Student: How does a binder grip a surface where greasy and aromatic side chains lie right beside charged ones?

Tutor: It has to cover the nonpolar patches without stranding the charges away from water. That is the problem on this DUF3168 domain-containing protein from Lacrimispora, whose site spans strands and loops. Every structure and outcome here is a computer prediction, untested by experiment.

Student: The target's sequence is: MDIETLIKTTLDIPVIDLSEPLLFPCATWYKSMEDTELSGNGKETEASETYEIDIWCQERELASSYASSLKQAIALLTYCTASQIMISYDNNGKVWRANLNFKYIKEE

The starting minibinder's is: GNSREIMIIEKGNLRFEVTGAGLVVDGEYQDMVLVRAFYRDDDGEDWQRVKRFFAKVDDEDDFTEDDIRDDIDEAIEEIKEMIN

Co-folded model of the target and the binder:
């Protein structure tokens, strides 16, 4: 799944790898392939990926608006679970964080 | 994506994934780490995301667990309150 393109086309904000300095507003993301879906007979039949997206904004309402827009875009995708939004403030970063997470079930 | 190495700290039912992170705050570069905290009830269960935060370090490219021990200890207490 091309998560970077999804974020860029939905929000029009930079998607930054953590090896680069973060400038706000921006998005960062993580992918995991550790989750395994079980079949009805208890055997592993599909692999899923968990995507976590952090939207970093200096204003809370902007973070919330970006998160809602991205949640709506994810909801239109096939093979994606509903995403969950959590919003919090990071005192050291002086920044609001809107976290989204969802699973993508690989077709093969 | 994250192309940096991840430091892993496991303490019982808690797992911390720590990555160097540079921030530009008020026009100034800040060396930090991004800490992602996870919890599970038992070894057979999946890790659940419970907290994430920035912590200050002297060098985002060269830090140890001791450099963030106070931040980790504080996070542990906060997570225990959340779970109970």
């Amino acid at each position: 799944m091309d998560i970077e393109t999804l974020i860029k086309t939905t929000l029009d904000i930079p998607v930054i790898d953590l090896s680069e300095p973060l400038l706000f507003p921006c998005a960062t993301w993580y992918k995991s392939m550790e989750d395994t879906e079980l079949s009805g007979n208890g055997k592993e039949t599909e692999a899923s990926e968990t995507y976590e997206i952090d939207i970093w904004c200096q204003e809370r309402e902007l973070a919330s608006s970006y998160a809602s827009s991205l949640k709506q875009a994810i909801a239109l995708l096939t093979y994606c679970t509903a995403s969950q939004i959590m919003i919090s403030y990071d005192n050291n970063g002086k920044v609001w964080r809107a976290n989204l997470n969802f699973k993508y079930i690989k077709e093969e | 994506g994250n192309s940096r190495e991840i430091m892993i700290i496991e303490k019982g039912n808690l797992r911390f994934e720590v990555t160097g992170a540079g921030l530009v705050v008020d026009g100034e570069y800040q060396d930090m780490v991004l800490v992602r905290a996870f919890y599970r009830d038992d070894d057979g269960e999946d890790w659940q995301r419970v907290k994430r935060f920035f912590a200050k370090v002297d060098d985002e490219d060269d830090f140890t667990e001791d450099d963030i021990r106070d931040d980790i200890d504080e996070a542990i207490e906060e997570i225990k309150e959340m779970i109970n």

What does the swap F54L do in the first trial?

Tutor: The binder's F54, on strand 4, rests against the target's W56 and D90, with backbone hydrogen bonds to D90 and N92. Leucine is predicted to weaken binding greatly, and no reliable pose emerges. Losing the ring may leave this patch underfilled in the starting design.

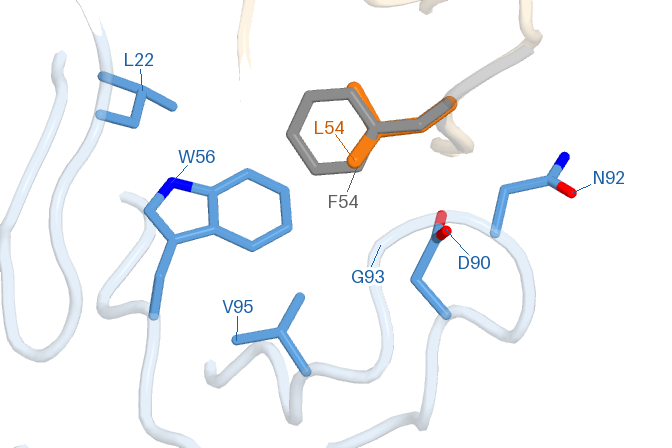
F54L laid onto the earlier pose near W56, D90 and N92, with the old side chain gray, the new one orange and target residues blue. Dashes in these pictures mark polar contacts in a single prediction; the text follows the consensus of the predictions, so the two can differ.

Student: What about G22Y, L23W and Y29N together?

Tutor: On binder strand 2, G22 bonds backbone to backbone with the target's L22, while L23 touches the target's L22 and F24. The binder's Y29, on strand 3, leans on P21. The variant is far inferior by the score, with no trustworthy placement. Two large rings could crowd the backbone pairing, but the swaps cannot be judged separately.

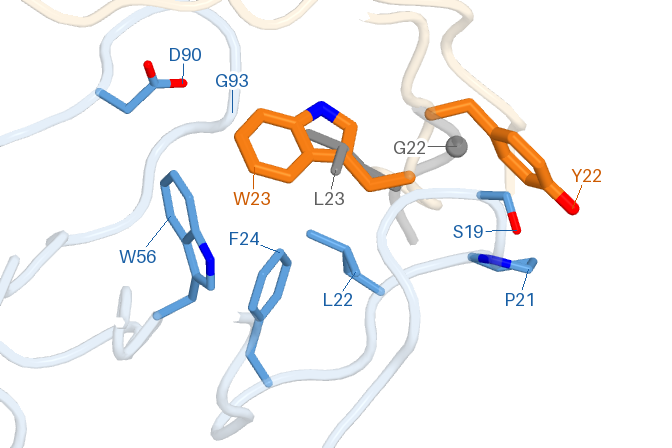
L23W and G22Y near the target's P21, L22 and F24.

Student: And K51H?

Tutor: The binder's K51, on strand 4, has no lasting contact with the target. Predicted binding stays about level, so the starting design remains the running best. Histidine finds no steady partner either, which probably explains the indifference.

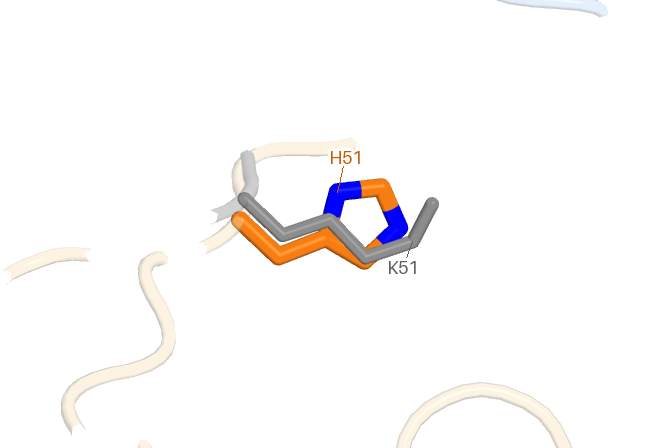
K51H, with no target residue close enough to draw.

Student: How do Y29D, D46Y and R52K fare as a set?

Tutor: The binder's Y29 touches P21, and its loop residue D46 sits near the target's like-charged D35. R52, on strand 4, forms salt bridges with the target's E52 and D54 and lies against R97. This design is predicted to bind far more weakly and has no dependable pose. Taking the ring away from P21 could contribute, though no swap is isolated.

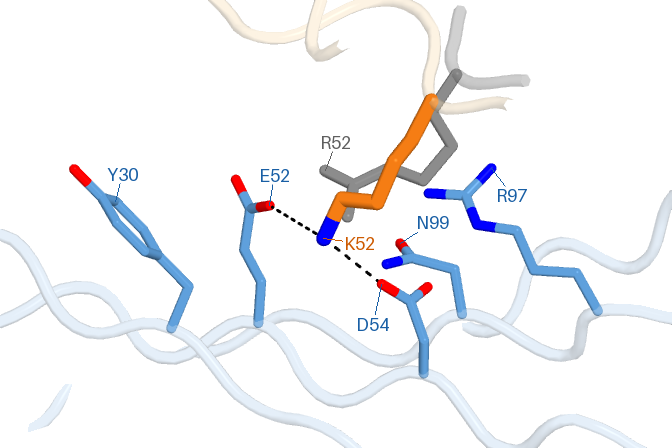
R52K near the target's E52, D54 and R97.

Student: What happens with D26S?

Tutor: D26, in a binder loop, makes a salt bridge with the target's K94. Serine is predicted to weaken binding sharply, leaving the placement uncertain. It is short and uncharged, so the lost ion pair is the likely cause.

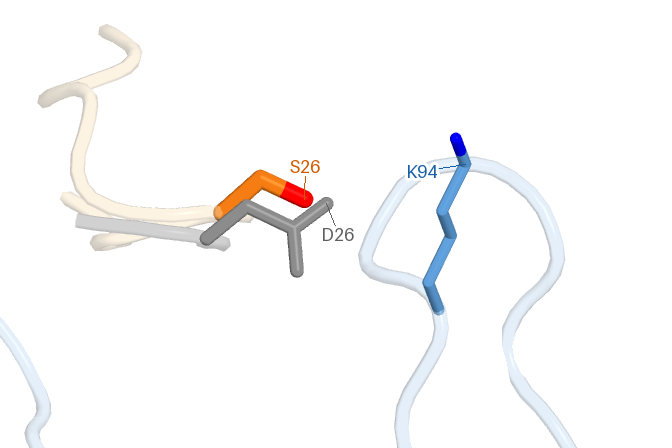
D26S beside the target's K94.

Student: And A55S?

Tutor: A55, on binder strand 4, only grazes the target's N92. The variant is roughly tied by the score and is not kept. Serine grazes N92 too, and the binder's F38 settles against E52. A small hydroxyl seems tolerable at this fringe.

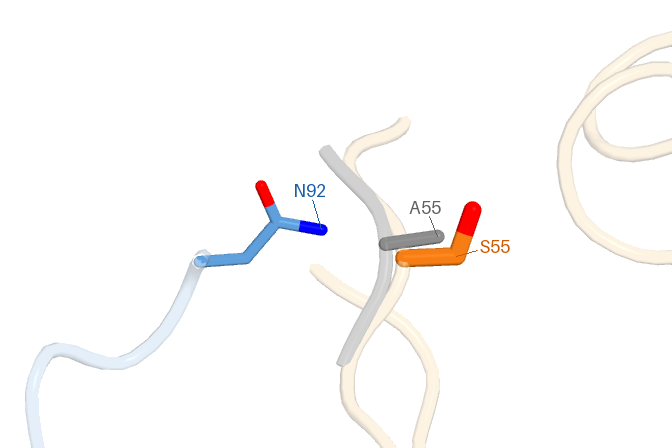
A55S beside the target's N92.

Student: What does F54W do?

Tutor: It enlarges the binder ring that meets the target's W56 and D90. The result is much inferior by the score, without a credible pose. Tryptophan may be too bulky for that space.

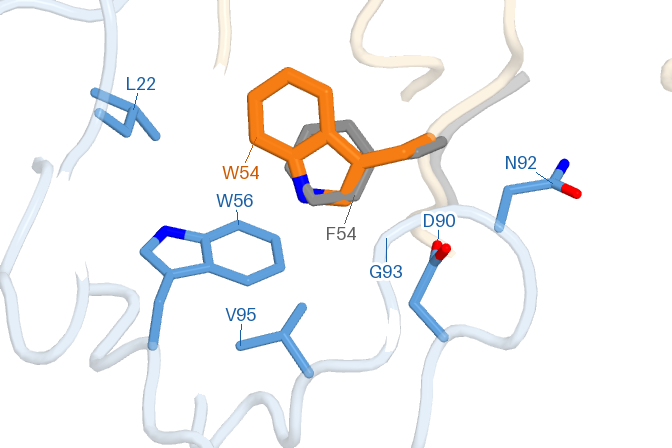
F54W near the target's L22, W56 and D90.

Student: How about F38Q?

Tutor: F38, on binder strand 3, just brushes the target's E52. With glutamine, the design is predicted to bind much more weakly, and its position is unresolved. So faint a contact does not explain this; perhaps the ring supports the binder's own sheet.

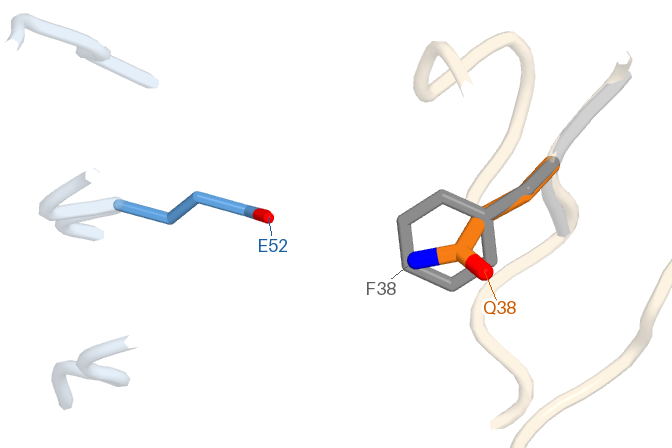
F38Q laid onto the earlier pose near the target's E52.

Student: What comes of N2L?

Tutor: N2, in the binder's opening loop, nestles against the target's L18 and Y30. Leucine is predicted to weaken binding severely, with no convincing pose. Those neighbors might be expected to welcome a greasy group, so the contacts leave the loss unexplained.

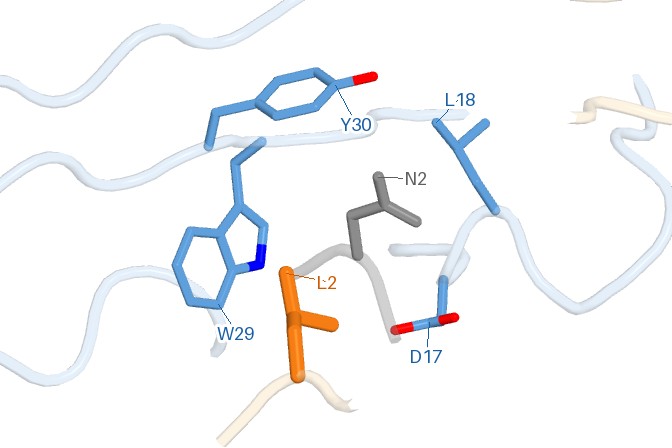
N2L laid onto the earlier pose near the target's L18 and Y30.

Student: And L23Y?

Tutor: The binder's L23 fits against the target's L22 and F24, between binder residues that hydrogen bond to the target's backbone. Tyrosine proves far inferior by the score, and the binder cannot be placed reliably. A long, rigid ring may hold the two backbones apart.

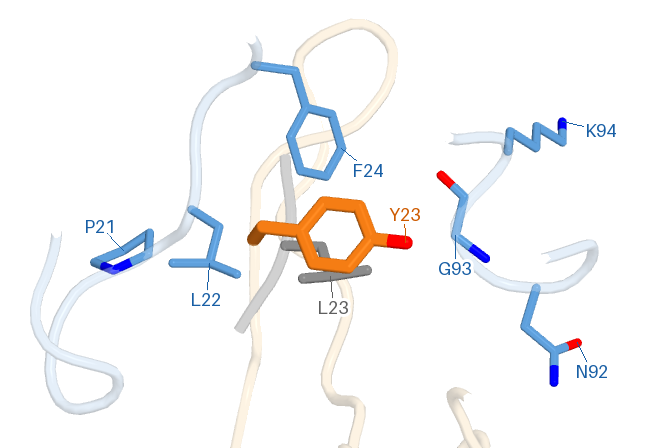
L23Y laid onto the earlier pose near the target's L22 and F24.

Student: What about F54Y?

Tutor: This adds a hydroxyl to the binder ring lying on the target's W56 and D90. The design is predicted to bind far more weakly, with no settled pose. The hydroxyl may lack room or a hydrogen-bonding partner.

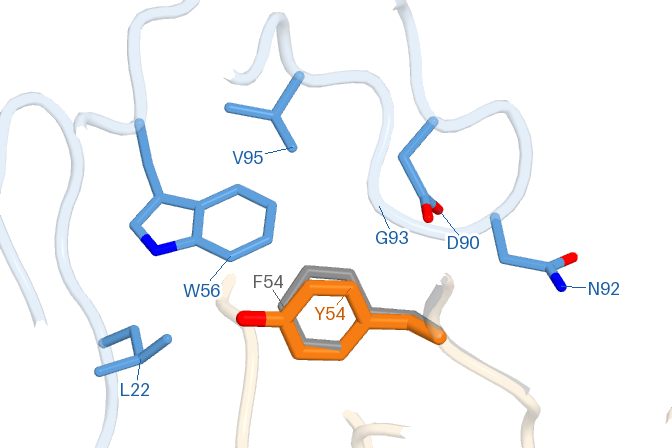
F54Y laid onto the earlier pose near the target's W56, D90 and V95.

Student: Suppose L23A, R49M and F54L come together?

Tutor: The binder's L23 touches the target's L22 and F24, and F54 touches W56 and D90. R49, on strand 4, lies along the target's E52 and N101, forming a salt bridge with E52. The combination is predicted to strengthen binding and becomes the running best.

A23 still touches the target's L22, M49 rests on Y30 and E52, and L54 keeps the phenylalanine's contacts. The binder's V25, L34 and F38 now reach G93, L18 and Y30 respectively, while its S3 loses hydrogen bonding to D17. Smaller side chains may let the sheet settle differently. Since F54L alone scores poorly, its effect evidently depends on its companions, and no single swap earns the credit.

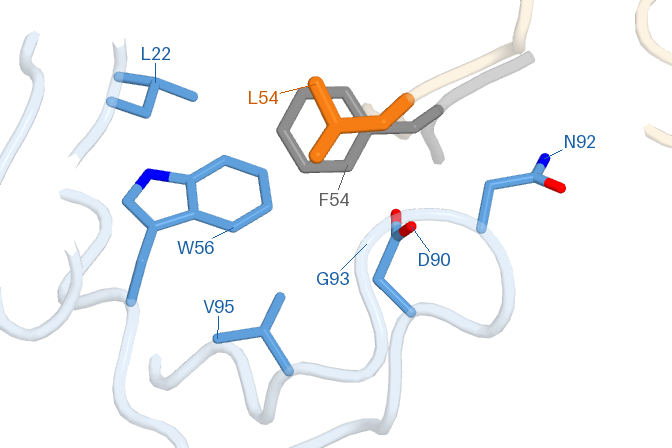
F54L near the target's L22, W56 and D90.

Student: From that design, what do R4D, A23I and F38P do?

Tutor: The binder's loop residue R4 now skims the target's L18, A23 touches L22, and F38 lies on Y30. The set is predicted to weaken binding heavily, and no firm pose appears. Proline lacks the backbone NH that a strand uses for pairing, making it a suspect, but the charge reversal or the branched isoleucine could also matter.

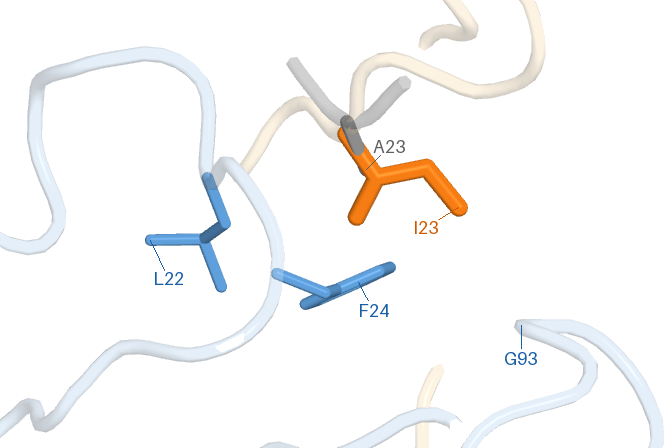
A23I near the target's L22, F24 and G93.

Student: And R36I, A37N and R52Q?

Tutor: On binder strand 3, R36 lies against the target's Y30, and A37 has no regular partner. R52 still bridges to the target's E52 and D54. This variant is greatly inferior by the score, with its placement in doubt. Losing R36's reach to Y30 or unsettling the strand might be responsible, but the effects are entangled.

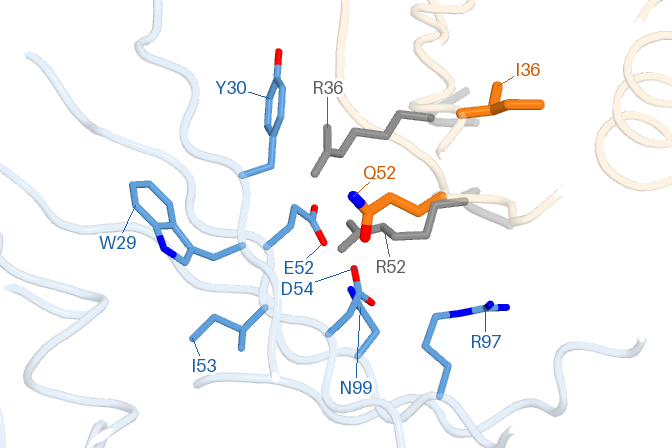
R52Q and R36I laid onto the earlier pose near the target's Y30, E52 and D54.

Student: What does K51H do in the present running best?

Tutor: The binder's K51 still has no consistent target contact. Here the design is predicted to bind more tightly, so the swap is carried forward. H51 lightly touches the target's R97, and the binder's R36 gains a hydrogen bond to the backbone of W29. Shedding positive charge near R97 may help, but given the earlier tie, any benefit seems to depend on the surrounding swaps.

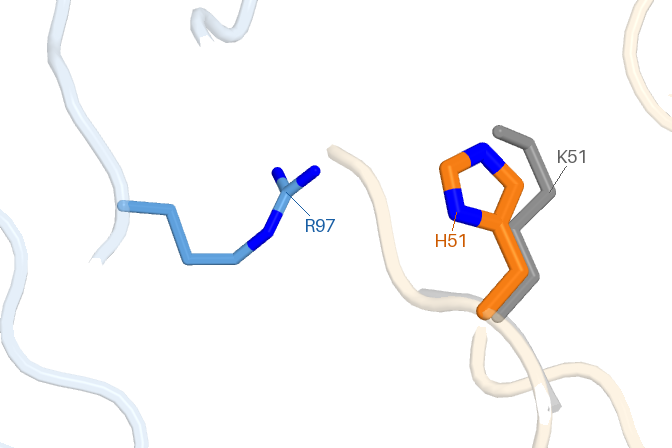
K51H near the target's R97.

Student: How do A21S, A55P and D71N fare?

Tutor: Each binder residue makes only glancing contact: A21 on strand 2 with the target's L18, and A55 and the helix residue D71 with N92. Together the swaps are predicted to weaken binding markedly, giving no reliable pose. Since serine is tolerated at 55 in the starting design, proline distorting the backbone beside L54 is a plausible cause, though an unproven one.

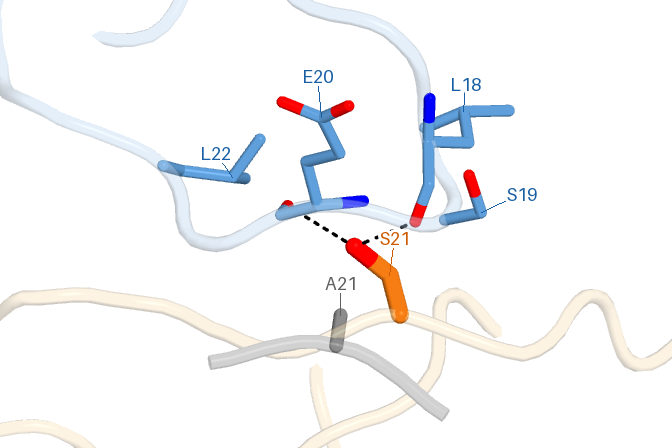
A21S near the target's L18, S19 and L22.

Student: And R52A?

Tutor: The binder's R52 has salt bridges to the target's E52 and D54 and lies against D54, R97 and N99, which puts its charge close to the positive R97. Alanine is superior by the score and joins the running best.

A52 touches only R97. The binder's A23 regains contact with the target's L22, while its E17 and M49 both lose touch with Y30. Relief from repulsion and crowding may outweigh the lost salt bridges. Lysine and glutamine appear here only alongside other swaps, so their poor results cannot show that arginine is needed.

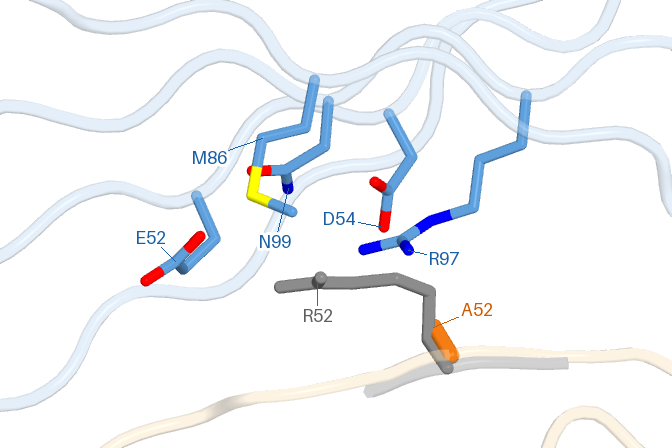
R52A near the target's E52, D54 and R97.

Student: Which design is best overall?

Tutor: The one carrying L23A, R49M, K51H, R52A and F54L. It is far superior to the start by the score, and its interface is predicted with confidence.

Its sequence is: GNSREIMIIEKGNLRFEVTGAGAVVDGEYQDMVLVRAFYRDDDGEDWQMVHAFLAKVDDEDDFTEDDIRDDIDEAIEEIKEMIN

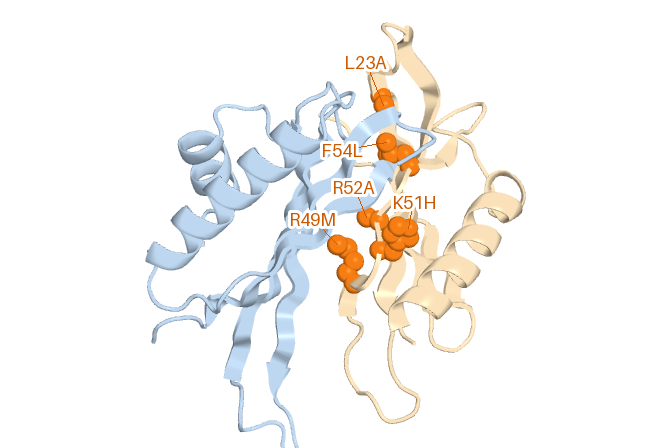
The final complex, with the target pale blue, the binder pale orange and the side chains that differ from the start as orange spheres.

Student: So what does this target want from a binder?

Tutor: The predictions favor backbone pairing surrounded by compact nonpolar contacts. The binder's G22 and V24 hydrogen bond to the backbone of the target's L22, with a small residue at 23 fitting against L22 and F24. Binder L34 and L54 cover the target's W56, and L54's backbone bonds to D90 and N92. Leucine at 54 is favored only in company, here with A23 and M49.

Around that center, the predictions favor an acid at binder position 26 for the target's K94, and phenylalanine at 38, which joins R36 on Y30. The best design also keeps Y29 against P21 and places methionine at 49 against the target's E52. Near the target's R97, histidine at 51 and alanine at 52 are preferred to long, positive side chains.

They disfavor tyrosine at 23, tyrosine or tryptophan at 54, leucine at 2 and, less certainly, proline in the strands. A salt bridge deserves judging by its neighbors: the one to K94 appears valuable, while those beside R97 can be given up.